Q: The target is a cyclin from the Colletotrichum acutatum species complex.

Target sequence: MPDMSRFPDGIREMRPDIVRHLQVAHAMLGLLPETLFLSVNIVDRFCCEQSFCGEAYYKLIGCTALWIASKYIEAKGRVPSLKRLMQFIPEGYYRDERFFIRLEMDILTELK

Starting binder: NFEKLFEELKELVKEMPDKEIKELVNEAIAAVEMLNRRLKRRGMSPEEREKIVEKFAKRLIKAAKGKDRKGIKELLEELDKLFDKYLEKVQ

Here is the predicted structure of the unmutated complex.
Amino acid sequence: MPDMSRFPDGIREMRPDIVRHLQVAHAMLGLLPETLFLSVNIVDRFCCEQSFCGEAYYKLIGCTALWIASKYIEAKGRVPSLKRLMQFIPEGYYRDERFFIRLEMDILTELK
Amino acid sequence: NFEKLFEELKELVKEMPDKEIKELVNEAIAAVEMLNRRLKRRGMSPEEREKIVEKFAKRLIKAAKGKDRKGIKELLEELDKLFDKYLEKVQ
Repeated sequence: MPDMSRFPDGIREMRPDIVRHLQVAHAMLGLLPETLFLSVNIVDRFCCEQSFCGEAYYKLIGCTALWIASKYIEAKGRVPSLKRLMQFIPEGYYRDERFFIRLEMDILTELK
Repeated sequence: NFEKLFEELKELVKEMPDKEIKELVNEAIAAVEMLNRRLKRRGMSPEEREKIVEKFAKRLIKAAKGKDRKGIKELLEELDKLFDKYLEKVQ
């Protein structure tokens, strides 16, 4: 688990709500506990020491991280569709799955 | 200085009563942040990157103030095309 002192104040304030949101999505999707743990780890590593504008982007990162983690941990038939995952983030992102594919690429590139 | 522009956008979003416009503005903010991060990763100078990001941020502020749903969607489509074009040239 990353050191919380490394997070910008705005991210530190938002993190409990984002983790709670991921916990709800994880439970409703019926995913393995390892998937949730990995998704939180991905979010923390991508957001650590980097400021960004707002909660919407943070939630988008969270949804994308859960998708990445599910593809890594879950059996092929249990990986949720991106459309289903998008139901757990604010509307306004539902119209273009390509946005999440691009974000996924950026996350994987930066963390590897 | 695009950080001041993003702070202005956050204040505008807080005051928006229309959920759909609010979410469109938030999506556009996220898209501009993704562009900034991708341009930085590709080695673009801070000065050049700031000019590009500021251009989109200022345009978004204007559209948000005018509650211009169409203008925000057009901005998102322009960013979308830029991502597609940029990705193809990274090979």

All structures and effects on binding here are computed predictions, not measurements.

What does I29T/A30G/M34V do to the binder in the first trial?

A: It ranks far worse, and no reliable pose is predicted. In the binder's helix 2, M34 lay against the target's Y57, F99, R102 and L103, and A30 against Y57, while I29 had no steady contact. Shrinking that nonpolar surface may be the problem, and glycine could loosen the helix, but the mutations cannot be judged separately.

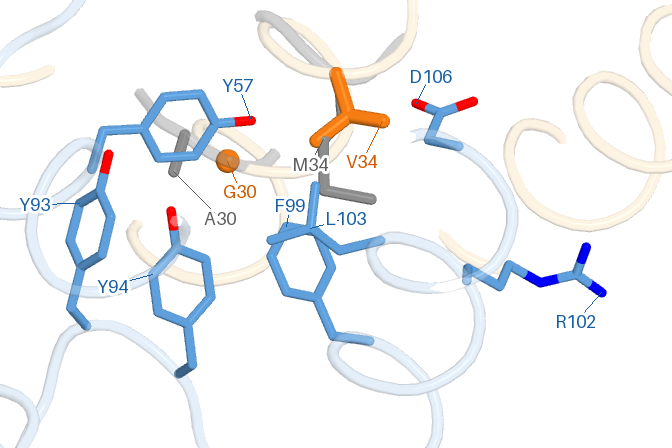
Binder mutations M34V and A30G near the target's Y57, F99, R102 and L103, with old side chains gray, new ones orange and target residues blue. Each close-up shows one of several predicted models, with close polar atoms joined by dashes; the text follows the consensus of the predictions, so the two can differ.

Q: What about D80E, in helix 4?

A: Computed binding goes down, and the pose becomes uncertain. The binder's D80 formed salt bridges with the target's R98 and R102, close to its acidic D96. Glutamate keeps the charge, so its extra length may misplace the carboxylate.

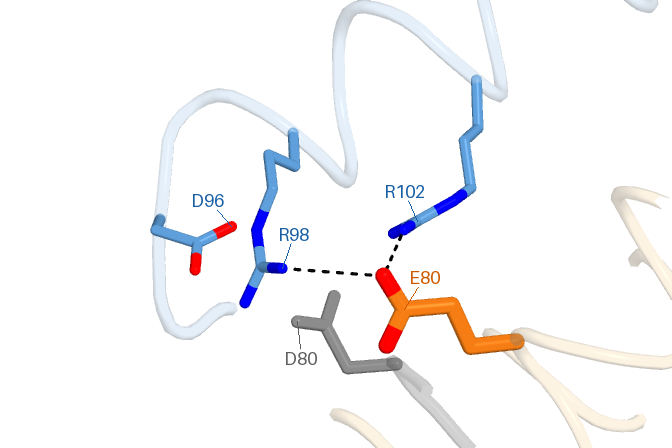
Binder mutation D80E beside the target's D96, R98 and R102.

Q: How does R41Y/F83E fare?

A: It is expected to be a far weaker binder, with no dependable pose. The binder's R41 paired with the target's D106 and E110 and touched T109, while its F83 rested against target R102. Both a positive charge and a nonpolar contact disappear, and either could matter.

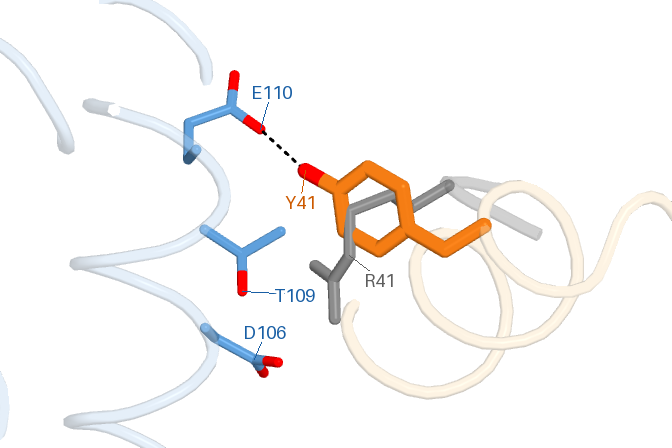
Binder mutation R41Y with the target's D106, T109 and E110.

Q: And reversing a charge with E33K?

A: That ranks far worse. The binder's E33, in helix 2, lay along the target's F52, C53 and Y57, and with lysine the complex cannot be placed reliably. No salt bridge was there to break, so the old contacts do not fully explain the loss.

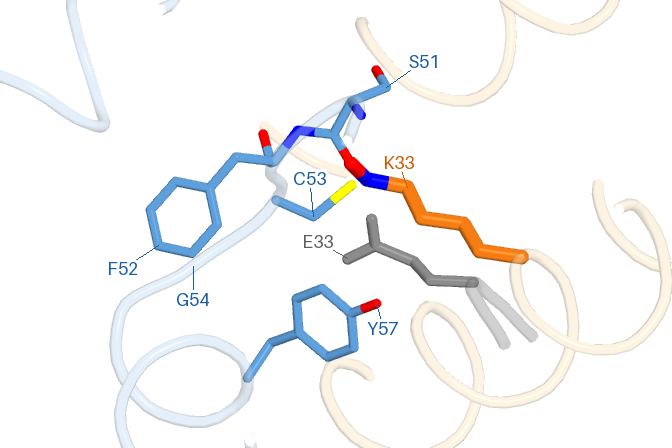
Binder mutation E33K near the target's F52, C53, G54 and Y57.

Q: What comes of F6Y, in helix 1?

A: Computed binding goes up, making this the incumbent. The binder's F6 had no steady contact, but tyrosine meets the target's F52 and G54 and hydrogen-bonds to the E55 backbone. Binder F2 and E3 also reach F52, although contacts with target A56 and C53 lapse. The added hydroxyl plausibly anchors helix 1.

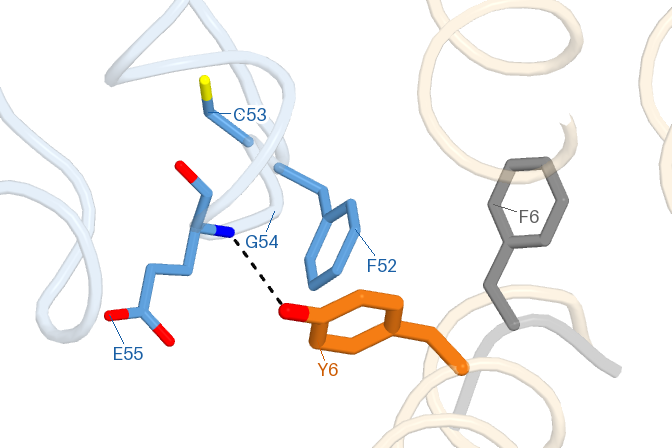
Binder mutation F6Y beside the target's F52, C53, G54 and E55.

Q: Next is F83I, in helix 4.

A: It ranks better and is carried forward. Isoleucine only grazes the target's R102, where phenylalanine made fuller contact. Binder R38 gains contact with target D106 and binder L87 with M105, while binder D80 loses its bridge to R98. A smaller side chain may let its neighbors settle, though the contacts give no clear reason.

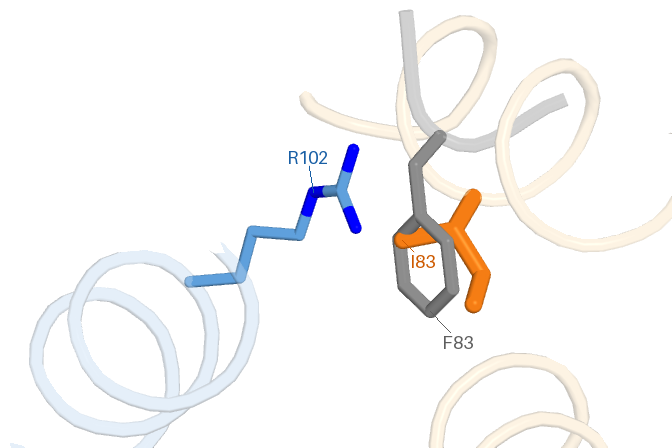
Binder mutation F83I next to the target's R102.

Q: Does R37Y, in helix 2, change anything?

A: Computed binding stays about level, so the incumbent stands. The binder's arginine hydrogen-bonded to the target's Q50 and F46 backbone and formed a salt bridge with E110. Tyrosine lies against F46 and D106 and hydrogen-bonds to E110. Binder K40 gains a bond to the target's E49 backbone as binder R41 loses its D106 bridge, apparently an even trade.

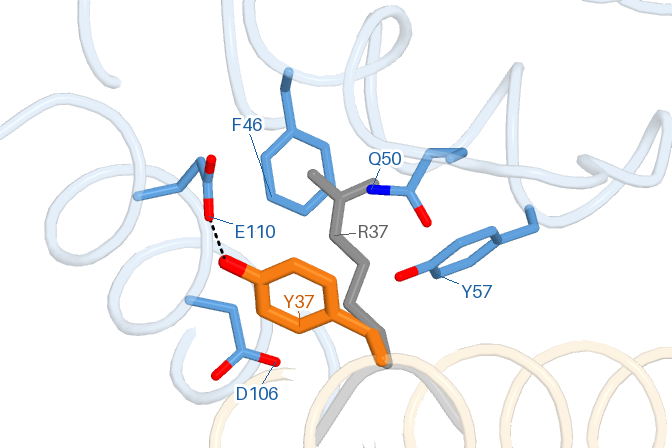
Binder mutation R37Y among the target's F46, Q50, D106 and E110.

Q: How does E33S compare?

A: It is expected to be a weaker binder. In the incumbent, E33 touches the target's F52 and Y57 and hydrogen-bonds to the G54 backbone. Serine, probably too short, keeps only Y57. The bond from binder Y6 to target E55 also goes.

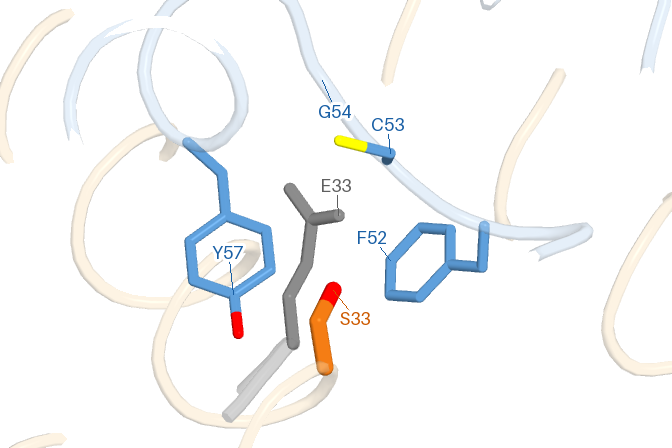
Binder mutation E33S near the target's F52, G54 and Y57.

Q: And E3R/E33D?

A: Computed binding falls sharply, and the pose shifts. Binder position 3 loses the target's F52. Aspartate at 33 keeps F52 and Y57 but hydrogen-bonds to Y57 instead of the G54 backbone, and binder Y6 switches from target E55 to C53. Glutamate's reach may matter, but E3R could share the blame.

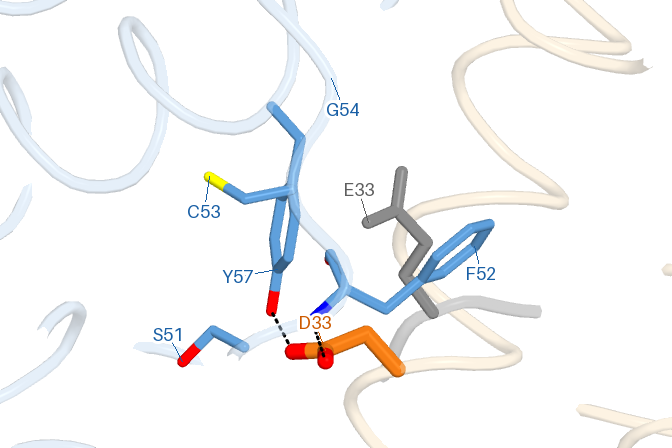
Binder mutation E33D with the target's F52, C53, G54 and Y57.

Q: What does R41Y do alone?

A: It ranks worse. The binder's tyrosine still touches the target's T109 and E110 but cannot replace the salt bridges to D106 and E110. This acidic patch appears to favor a positive partner.

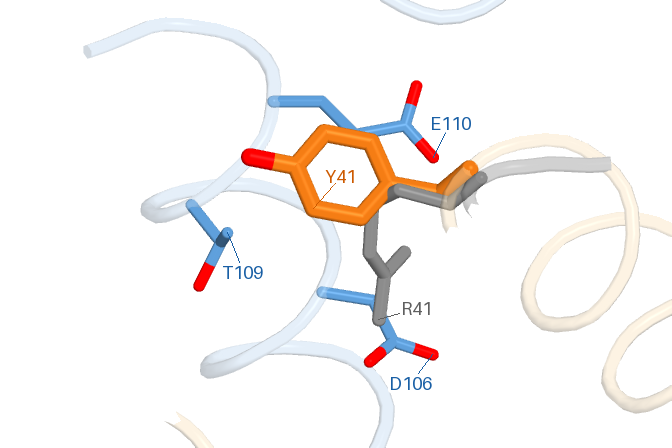
Binder mutation R41Y facing the target's D106, T109 and E110.

Q: What about K19L/A30V/R37Y, all in helix 2?

A: This is expected to be a stronger binder and becomes the incumbent. Binder A30 only brushed the target, whereas valine nestles against target A56, Y57, Y94 and F99. Leucine at 19 keeps contact with target E91 without the salt bridge, and tyrosine at 37 again hydrogen-bonds to E110. Since R37Y alone was neutral, better filling of the aromatic patch is a plausible cause, but no trial isolates A30V.

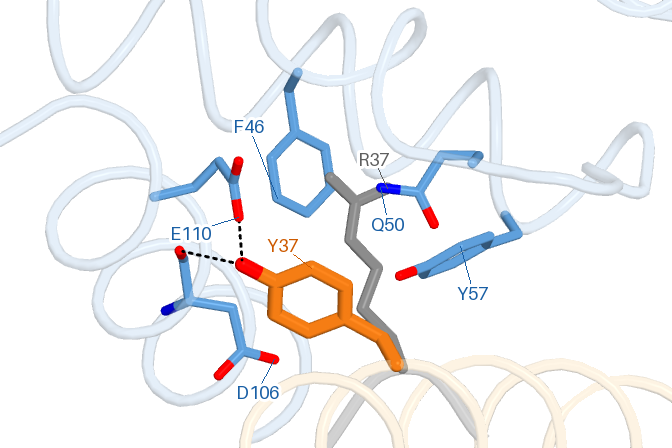
Binder mutation R37Y with the target's F46, Q50, D106 and E110.

Q: How does E33L/L87V turn out?

A: It ranks far worse. Leucine at binder position 33 keeps the target's F52 and Y57 but cannot hydrogen-bond to G54 with its side chain. In the binder's loop, valine at 87 scarcely reaches the target's M105, which leucine contacted. Either loss could contribute.

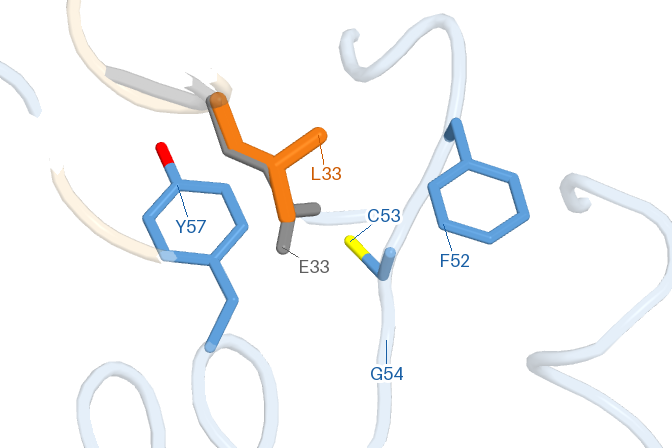
Binder mutation E33L beside the target's F52, G54 and Y57.

Q: And L19Y/Y37F/D84Y?

A: Computed binding goes down. Tyrosine at binder position 19 adds a hydrogen bond to the target's G92 backbone. However, phenylalanine at 37 lacks the hydroxyl that bonded to target E110, and tyrosine at 84 gives up the salt bridge to target R102 with nothing in its place. Those polar losses may outweigh the gain.

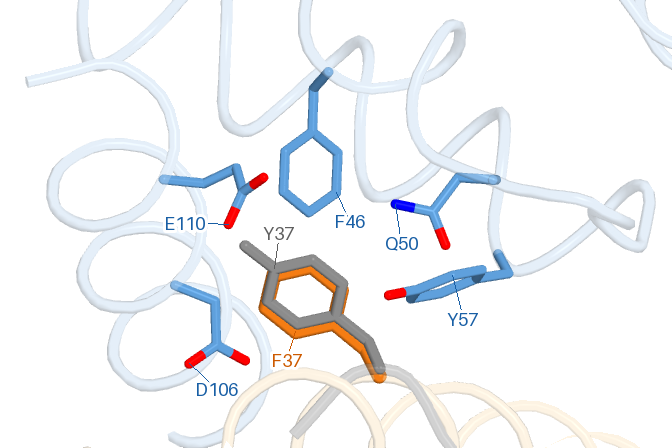
Binder mutation Y37F near the target's F46, D106 and E110.

Q: What happens with L5Q, in helix 1?

A: The ranking hardly moves, and the mutation is not kept. Neither side chain makes steady contact with the target, which fits the lack of effect.

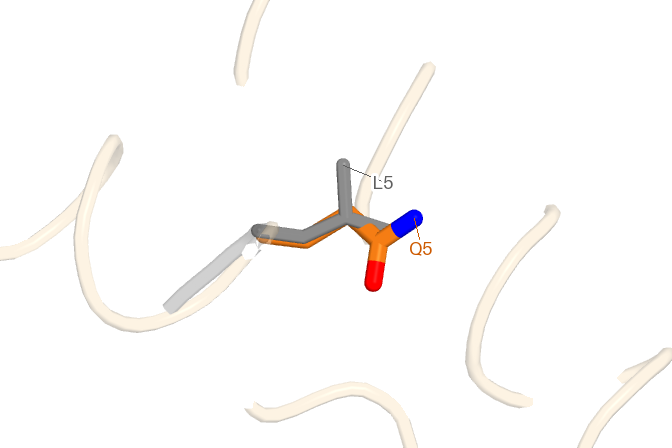
Binder mutation L5Q, with no target residue close enough to be drawn.

Q: And N36E, in helix 2?

A: Computed binding is essentially unchanged, so the incumbent stays. Glutamate hydrogen-bonds to the target's S51, where asparagine had no steady partner. That bond may do little more than replace one with water.

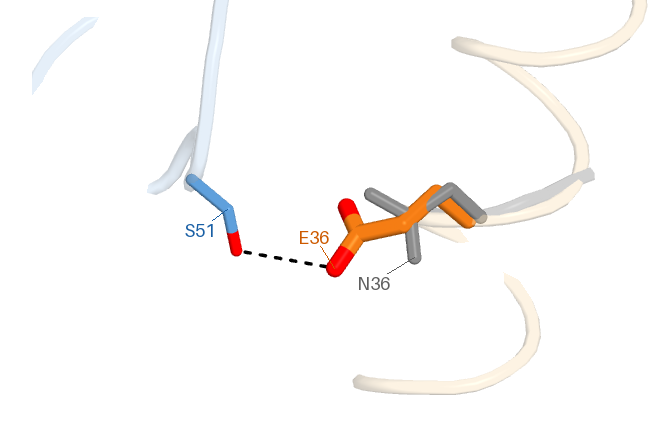
Binder mutation N36E next to the target's S51.

Q: What follows from L19V/K22E/Y37R?

A: It is expected to be a far weaker binder. Binder positions 19 and 22 lose the target's E91 and G92, respectively, while arginine at 37 recovers its bonds to target F46, Q50 and E110. Arginine and tyrosine ranked alike earlier, so suspicion falls on the other mutations, perhaps the new negative charge near target E91.

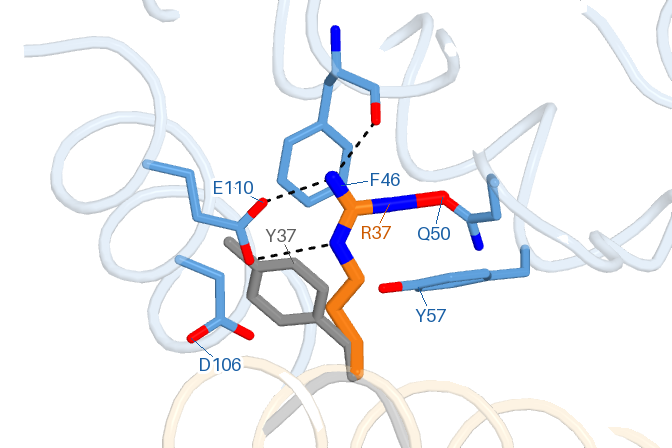
Binder mutation Y37R among the target's F46, Q50, D106 and E110.

Q: How about E27Q/E88P?

A: It ranks better and takes over as the incumbent. The binder's E27 touched the target's Y94 and F99; glutamine, whose amide can donate a hydrogen bond, bonds to the Y94 backbone and touches R95. Proline in the binder's loop meets target M105 and T109, where glutamate had no steady contact. Binder K10 and D80 gain salt bridges to target E55 and R95, respectively, while binder L19 and K22 disengage. Either mutation could be responsible.

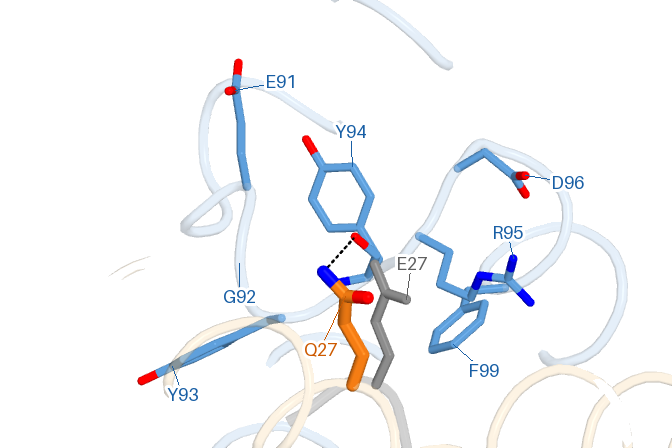
Binder mutation E27Q near the target's Y94, R95 and F99.

Q: What does I83W do?

A: Computed binding drops. Tryptophan touches the target's R102 as isoleucine did, but binder Q27 loses its bond to target Y94, and binder K10 its bridge to E55. Its bulk may nudge the binder aside, consistent with isoleucine also outranking phenylalanine.

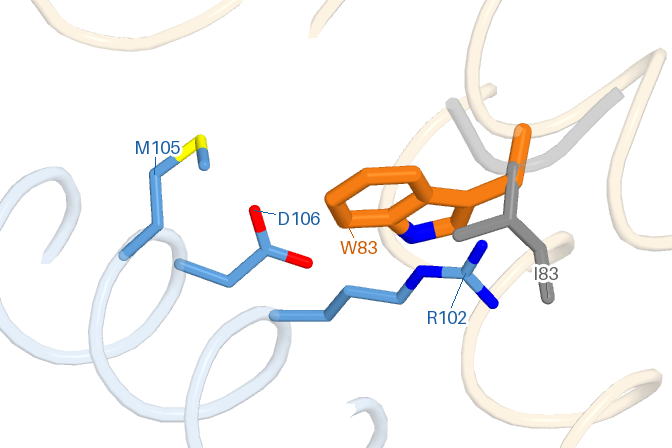
Binder mutation I83W with the target's R102, M105 and D106.

Q: Which design is best overall?

A: The one carrying F6Y/K19L/E27Q/A30V/R37Y/F83I/E88P. It ranks far better than the start, with a confidently predicted interface.

Final binder: NFEKLYEELKELVKEMPDLEIKELVNQAIVAVEMLNYRLKRRGMSPEEREKIVEKFAKRLIKAAKGKDRKGIKELLEELDKLIDKYLPKVQ

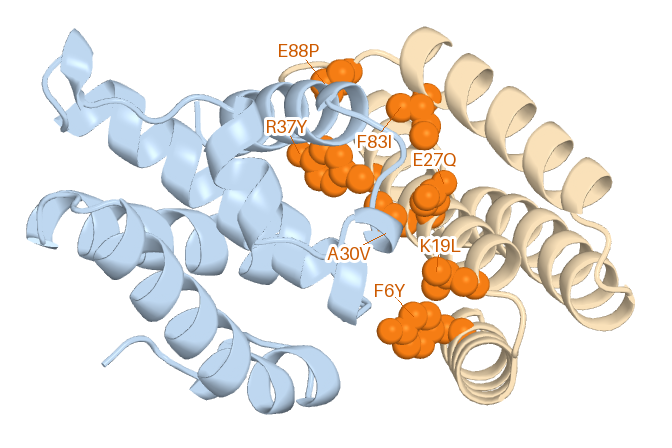
The final complex, with the target pale blue, the binder pale orange and side chains that differ from the start as orange spheres.

Q: What does this target want from a binder?

A: The predictions favor a nonpolar center, with binder V30 and M34 against the target's Y57 and F99. Around it, they favor side chains that reach the target's backbone: binder Y6 to E55, E33 to G54 and Q27 to Y94, though Q27 only appears together with P88, which covers target M105 and T109.

Charges should be complementary, with binder R38 and R41 facing the target's D106 and E110, and binder D80 and D84 facing its R102, with D80 also reaching R95 and R98. Binder position 37 accepts tyrosine or arginine, both able to bond to target E110, and position 83 prefers isoleucine to an aromatic ring.

The predictions disfavor replacing binder E33, lengthening D80 or removing the charge at 41. On the less direct evidence of combined mutations, they also argue against shrinking the binder's nonpolar center or placing an acid at its position 22.